# Mutating a minibinder against a RelE/ParE family toxin

The surface this binder covers is a stretch of β-sheet and its flanking loops, where tyrosines and aliphatic side chains lie among polar and charged ones. It belongs to the target, a RelE/ParE family toxin of a type II toxin-antitoxin system from the Parcubacteria group.

Target sequence: MYTIKIHQAVKKTLLKYPIQVRRDFEKVVEAFRQNPFTPYIKIKKLEKPLIGYRYKMHPYRIAYTVNTETKTVYIYDFFHRGRGYR

The binder is a helical protein of 91 residues that meets the target with its second, third and fourth helices.

Starting sequence: NIVRRIMRRFAGMSREEQIRFMRRIARVYNAISRQFKRTPKGSPEAIRLRRIADFLMNILINMMLKMRRDYGGGPEPSALSLFEALLRPNQ

Computed backbone of the complex, before any changes:
């Protein structure tokens, strides 16, 4: 249902990770196609100054925005929990 | 390339100018998104509106990431806060 757009920087970052990390990321993308707001326990609104939400894909985080009007998810960052938004 | 030109100009702006520019882009993005919702799905107009919305969001993301790199160790509240408020289309 939702279209998934992935920022080029995220694509580049994922190429540096082992195949299992990329496979786990793809599972999250497929879940977002159906509903980018579930499961709610893995999702929190990002703290200022950032926008959107983060999905917990332990030990990593996926930062994204959602446009419910166009049914589009914009994944804009992928990072390790301890190295956040440096 | 048009994205690179926009980002070069953005980088040369003062912080206040960057905030105003992001606000303007966010307003256009929200208006495009609302028009898309009113447009028949699959129509040529809806396809065009989606492409415009996607382009505008990509620009906003690049701008936000630039500002986070430049100001991420300290407060950068106003542009990002307004950006968040303006991008809640289910009002």
């Amino acid at each position: 249902m939702y279209t998934i757009k992935i920022h080029q920087a995220v694509k580049k970052t994922l190429l540096k990770y082992p195949i299992q990390v990329r496979r786990d990321f793809e599972k999250v993308v497929e879940a977002f196609r159906q509903n980018p707001f579930t499961p709610y326990i893995k999702i929190k609104k990002l703290e200022k100054p950032l926008i959107g939400y983060r999905y917990k894909m332990h030990p990593y985080r996926i930062a994204y925005t959602v446009n419910t009007e166009t049914k589009t998810v914009y994944i804009y960052d992928f990072f390790h929990r301890g190295r956040g938004y440096r | 390339n048009i994205v690179r030109r926009i980002m070069r100009r953005f980088a040369g702006m003062s912080r206040e100018e960057q905030i105003r520019f992001m606000r303007r882009i966010a307003r256009v993005y929200n208006a495009i998104s609302r028009q898309f919702k009113r447009t028949p799905k699959g129509s040529p107009e809806a396809i065009r509106l989606r492409r415009i919305a996607d382009f505008l969001m990509n620009i906003l993301i690049n701008m936000m990431l630039k500002m986070r790199r430049d100001y991420g160790g300290g407060p950068e509240p106003s542009a990002l806060s307004l950006f968040e408020a303006l991008l809640r289309p289910n009002q």

Every structure and outcome here reflects how a computational model sees the interface, and none comes from an experiment. Each step makes one mutation in the template, meaning the best design so far, and is judged against it.

## Step 1: Valine in place of Leu80

Valine in place of Leu80, in binder helix 4, is predicted to be tolerated. Both hydrophobic side chains rest against the target's Pro49. Binder Arg68 loses its contact with target Tyr85 at no evident cost, and the template keeps leucine.

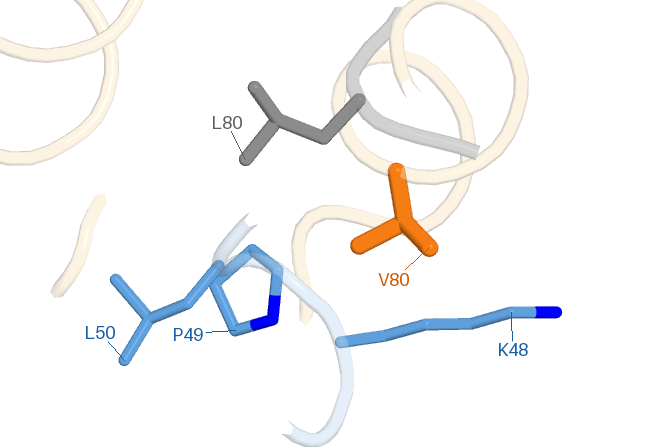
Valine (orange) in place of Leu80 (gray), with target Lys48, Pro49 and Leu50 (blue). Here and below, any dashes link polar atoms that lie close in one sampled model; only those that persist from model to model count as bonds in the text.

## Step 2: Arginine in place of Lys37

With arginine in place of Lys37, in helix 2, predicted binding is about the same. Either residue lies against target Glu69 and forms a salt bridge with it, so the two positive groups appear interchangeable. Lysine stays.

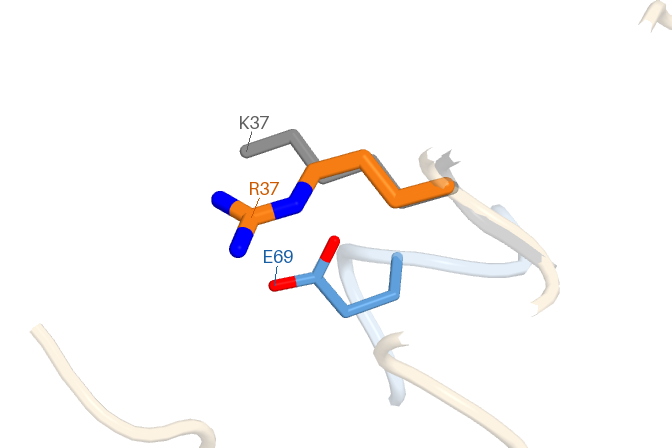
Arginine in place of Lys37, with target Glu69.

## Step 3: Lysine in place of Arg88

Lysine in place of Arg88, in the binder's C-terminal loop, is predicted to be neutral. It leaves a positive charge near target Lys45, so any repulsion probably persists. Binder Ile61 loses contact with target His7, and binder Arg68 loses its salt bridge to target Asp77. The template is unchanged.

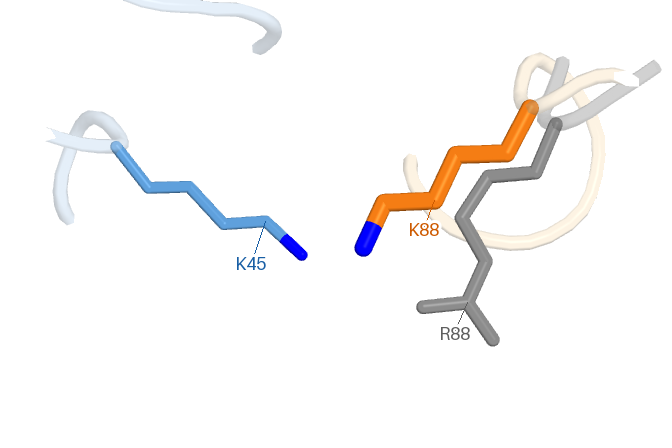
Lysine in place of Arg88, with target Lys45.

## Step 4: Serine in place of Arg50

The design with serine in place of Arg50, in helix 3, is predicted to bind more weakly. Arginine lies against target Thr3 and hydrogen bonds to Thr3, Thr72 and the backbone of Thr70. Serine is presumably too short to span this network, although the mutant cannot be placed reliably on the target. Arginine is retained.

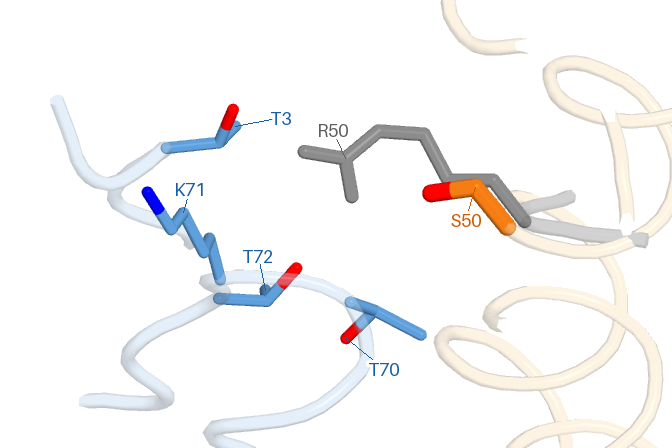
Serine in place of Arg50, with target Thr3, Thr70, Lys71 and Thr72.

## Step 5: Serine in place of Phe36

Serine in place of Phe36, in helix 2, is predicted to be severely damaging. The phenyl ring covers Glu69 and Thr70 in a target loop, a reminder that polar residues also offer carbon surfaces for packing. Losing that cover is a plausible cause, but the mutant's position is too uncertain to read its contacts. Phenylalanine stays.

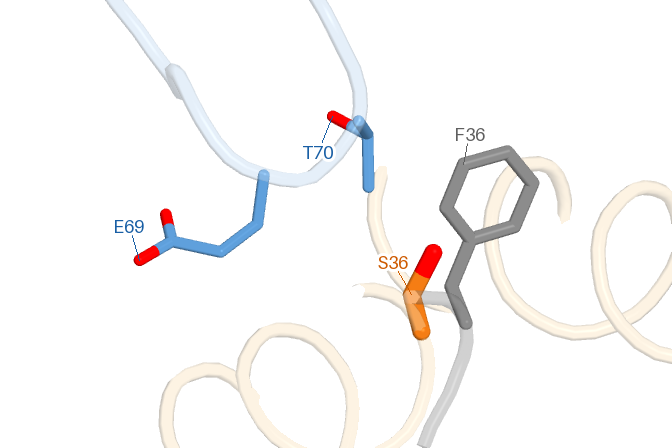
Serine in place of Phe36, with target Glu69 and Thr70.

## Step 6: Alanine in place of Glu84

With alanine in place of Glu84, in helix 4, the design is predicted to bind more tightly. Glutamate presses against the target's hydrophobic Ile51, whereas alanine only grazes Leu50 and Ile51. The gain may come from no longer holding a charge against a nonpolar patch.

Elsewhere, binder Met57 gains contact with target Thr65, while binder Arg68 and Arg88 part from target Leu50 and Lys45, respectively. Ala84 enters the template.

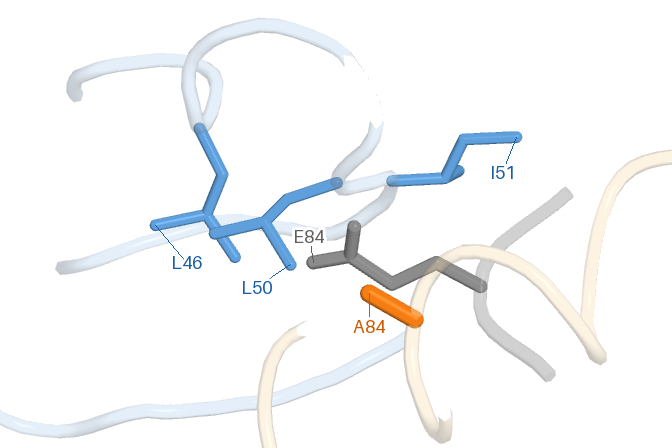
Alanine in place of Glu84, with target Leu46, Leu50 and Ile51 and the old binder overlaid on the new pose.

## Step 7: Histidine in place of Leu65

Histidine in place of Leu65, in helix 3, is predicted to be advantageous. In the current template, leucine merely brushes target His7. Histidine sits against target Ala9 and Asp77 and hydrogen bonds to the backbone of Tyr76, suggesting that this site suits a ring that can both pack and bond. Binder Asn58 also gains a hydrogen bond to target His7, while binder Met57 leaves target Thr65. His65 is carried forward.

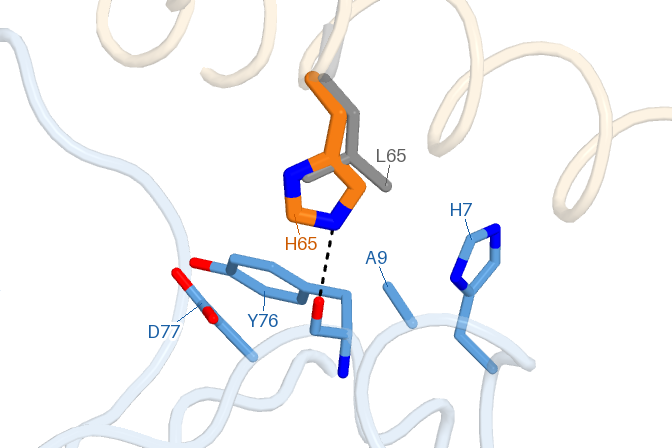
Histidine in place of Leu65, with target His7, Ala9, Tyr76 and Asp77.

## Step 8: Glutamate in place of Asn62

Glutamate in place of Asn62, in helix 3, is expected to give a weaker binder. Both residues hydrogen bond to target His7, and glutamate adds packing against it, so the contacts alone do not explain the decline. Its length or charge may be poorly accommodated. The template keeps asparagine.

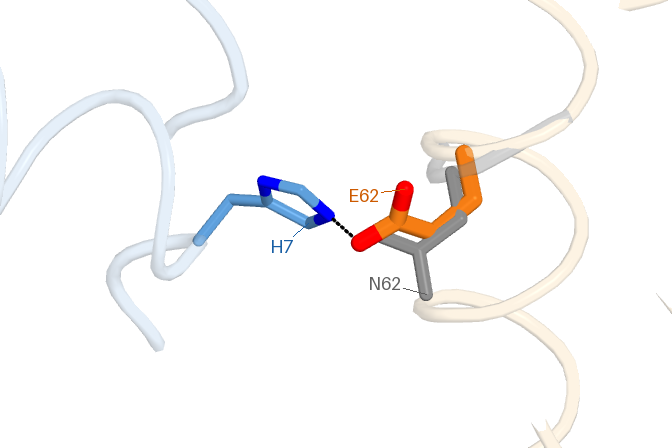
Glutamate in place of Asn62, with target His7.

## Step 9: Asparagine in place of Phe36

With asparagine in place of Phe36, the design is predicted to bind far more weakly. The small amide hardly reaches target Glu69 and Thr70, and binder Arg68 loses contact with target Tyr85. As with serine, a smaller polar group seems unable to replace the ring's broad surface. Phenylalanine again stays.

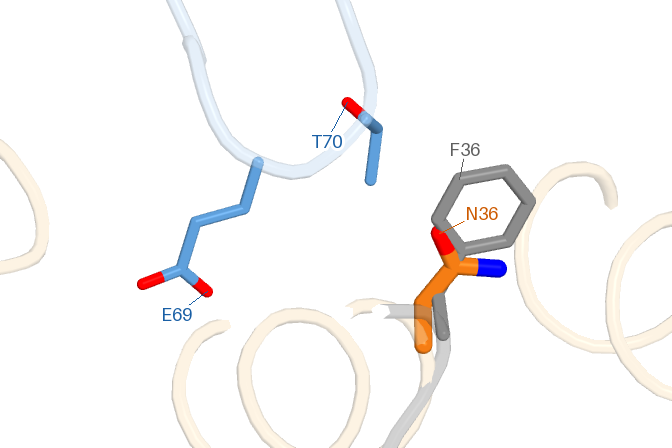
Asparagine in place of Phe36, with target Glu69 and Thr70.

## Step 10: Asparagine in place of Arg34

Asparagine in place of Arg34, in helix 2, is predicted to be highly damaging. Arginine only skims target Glu69, and the mutant adopts a different pose in which asparagine just reaches target Lys48. Such light contacts do not account for so large an effect. Lost positive charge or asparagine's low helix propensity might contribute. Arginine is kept.

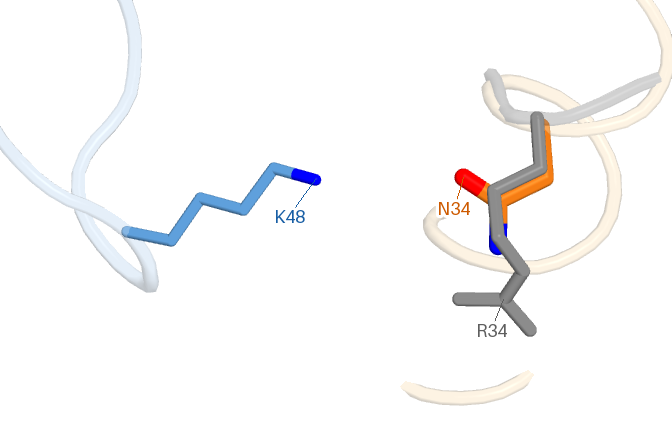
Asparagine in place of Arg34, with target Lys48 and the old binder overlaid on the new pose.

## Step 11: Serine in place of Asn62

The design with serine in place of Asn62 is expected to be a stronger binder. Serine preserves the hydrogen bond to target His7, and binder Asn58 trades its earlier bond to that histidine for one involving the backbone. A shorter, uncharged side chain may let helix 3 settle better here, which would also fit the glutamate result. Ser62 joins the template.

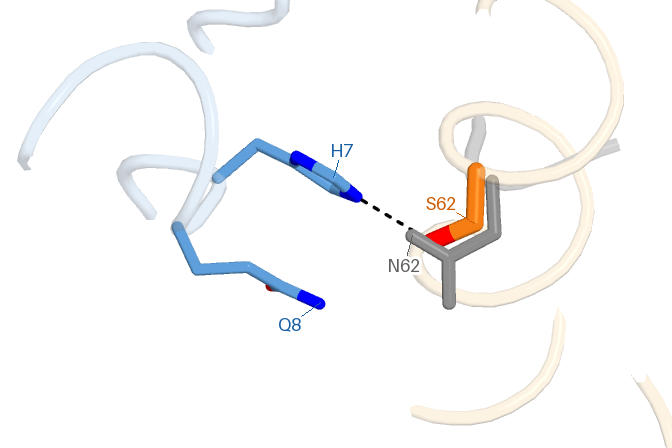
Serine in place of Asn62, with target His7 and Gln8.

## Step 12: Glutamine in place of Arg88

Glutamine in place of Arg88 leaves predicted binding essentially unchanged. Arginine now makes only glancing contact with target Lys48, and glutamine does likewise with Lys48 and Ile51. This loop position appears peripheral, and the template keeps arginine.

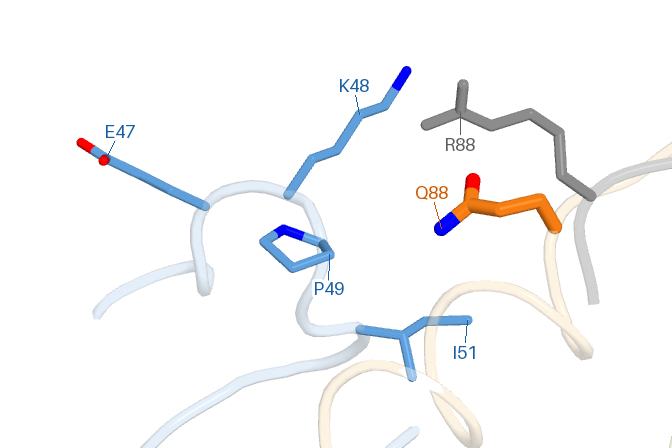
Glutamine in place of Arg88, with target Glu47, Lys48, Pro49 and Ile51.

## Step 13: Phenylalanine in place of Tyr29

Phenylalanine in place of Tyr29, in helix 2, is predicted to be tolerated. Removing the hydroxyl costs a hydrogen bond to target Asn67, but the ring rests against Asn67 and Tyr74. Target Glu69 also gains packing from binder Ser33 and a backbone hydrogen bond with binder Arg34. These changes may offset one another, and tyrosine stays.

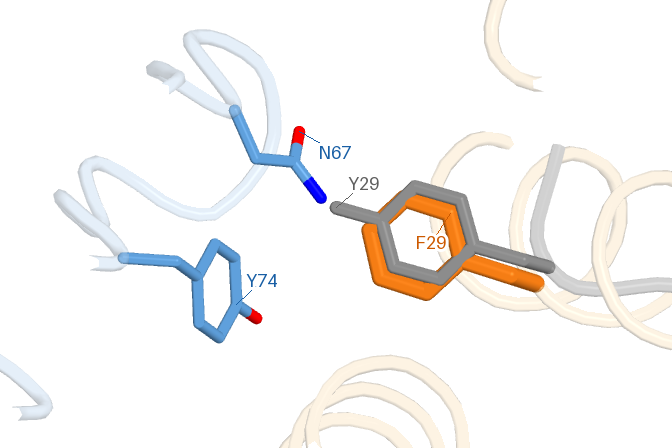
Phenylalanine in place of Tyr29, with target Asn67 and Tyr74.

## Step 14: Tryptophan in place of Ala84

With tryptophan in place of Ala84, the design is expected to bind about as well. Alanine now lies against target Leu50, while the indole extends across Leu50, Ile51, Thr65 and Tyr76. More contact thus brings no clear benefit, which suggests that the earlier gain here owes more to removing glutamate than to small size. Alanine remains.

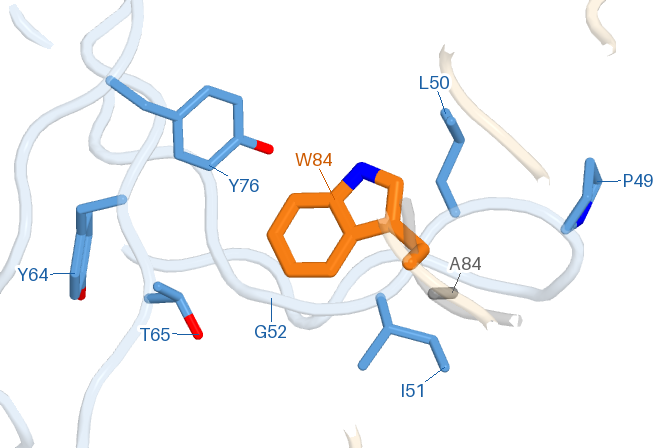
Tryptophan in place of Ala84, with target residues including Leu50, Ile51, Thr65 and Tyr76.

## Step 15: Tyrosine in place of Asn58

Tyrosine in place of Asn58, in helix 3, is predicted to make little difference. The backbone hydrogen bond with target His7 survives and the ring adds packing there, while binder His65 loses contact with target Asp77. The exchange appears even, and asparagine is retained.

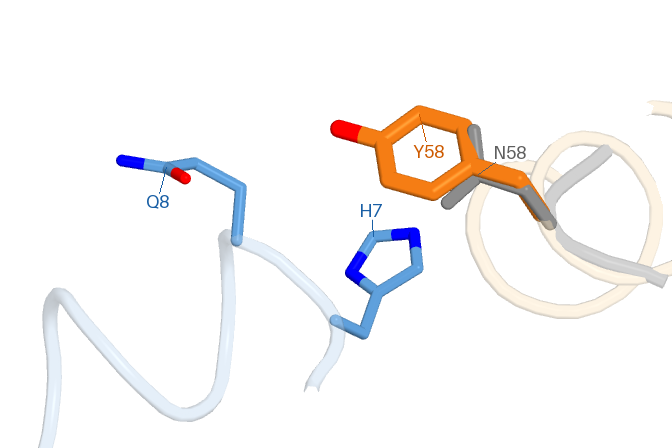
Tyrosine in place of Asn58, with target His7 and Gln8.

## Step 16: Tyrosine in place of Ser62

Tyrosine in place of Ser62 is predicted to weaken binding. The ring leans on target His7 but loses serine's hydrogen bond to it. New hydrogen bonds from binder Tyr29 to target Tyr74 and from binder Asn58 to target His7 do not compensate. A compact polar residue again seems the better fit, and serine stays.

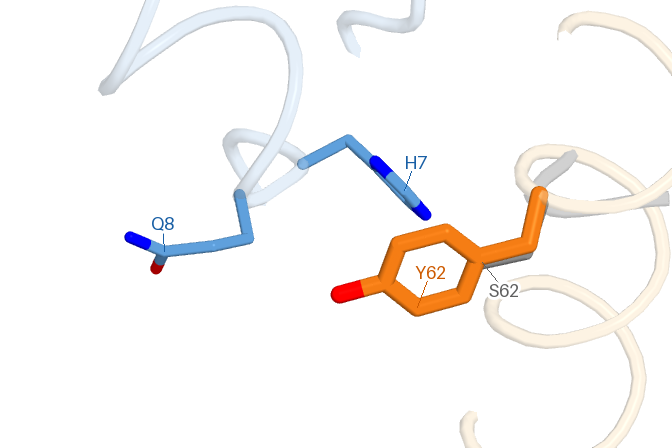
Tyrosine in place of Ser62, with target His7 and Gln8.

## Step 17: Alanine in place of Leu80

The design with alanine in place of Leu80 is predicted to bind more tightly. Leucine by now only brushes target Arg54 and Tyr76, whereas alanine sits against Tyr85. Binder Ser81 meets target Leu50, binder Leu87 meets target Thr65, and the backbones of binder Ala84 and target Ile51 form a hydrogen bond. Binder His65 loses contact with target Asp77.

Trimming the side chain may let helix 4 seat more closely. Valine may be too bulky to do so, though its result comes from an earlier template. Ala80 is adopted.

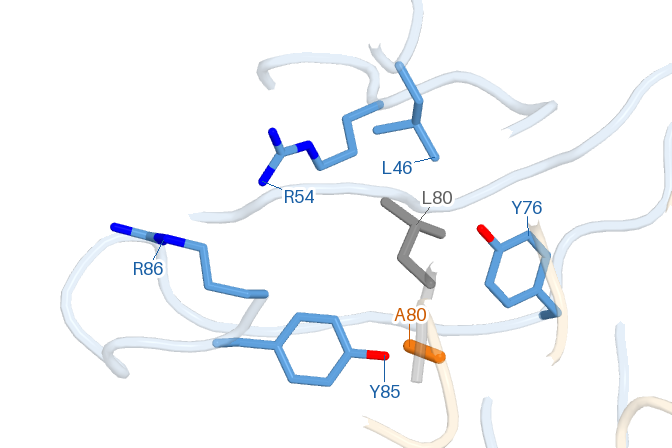
Alanine in place of Leu80, with target Leu46, Arg54, Tyr76, Tyr85 and Arg86.

## The resulting design

The best design overall combines Ser62, His65, Ala80 and Ala84. It is expected to be a far stronger binder than the starting design, and its interface is predicted with confidence.

Final sequence: NIVRRIMRRFAGMSREEQIRFMRRIARVYNAISRQFKRTPKGSPEAIRLRRIADFLMNILISMMHKMRRDYGGGPEPSAASLFAALLRPNQ

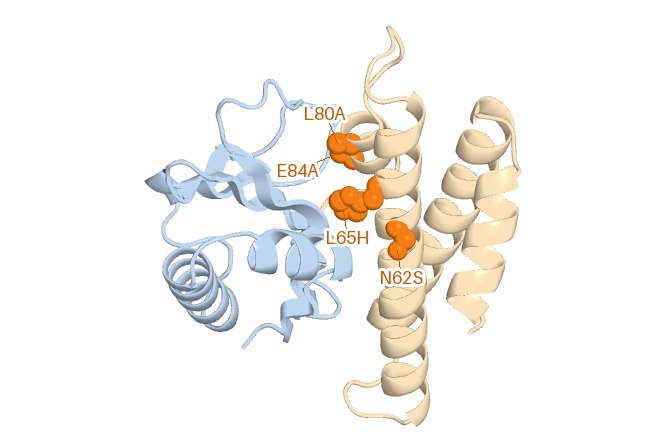
The final complex, with the target in pale blue, the binder in pale orange and the mutated side chains as orange spheres.

## What this target wants from a binder

Around the target's Glu69 and Thr70, the predictions favor a broad hydrophobic ring at binder position 36 and a long hydrogen bond donor, arginine, at 50. They also favor keeping Arg34 despite its light contact. Smaller polar replacements are predicted to be damaging at all three. Either lysine or arginine serves at 37, and either tyrosine or phenylalanine at 29.

Along the sheet, binder Asp54 pairs with target Lys5, while binder Met57, Ile61 and Met64 cover the patch formed by target Tyr74 and Tyr76, although no step tests these positions. The predictions favor a small, neutral hydrogen bonding residue at 62, beside target His7, over glutamate or tyrosine. At 65 they favor histidine, which reaches the target's backbone.

Near the target's Leu50 and Ile51, the predictions favor a small side chain at binder position 80 and an uncharged one, small or large, at 84, where glutamate is best avoided. Adding bulk at 58 or 84 makes more contacts without improving predicted binding.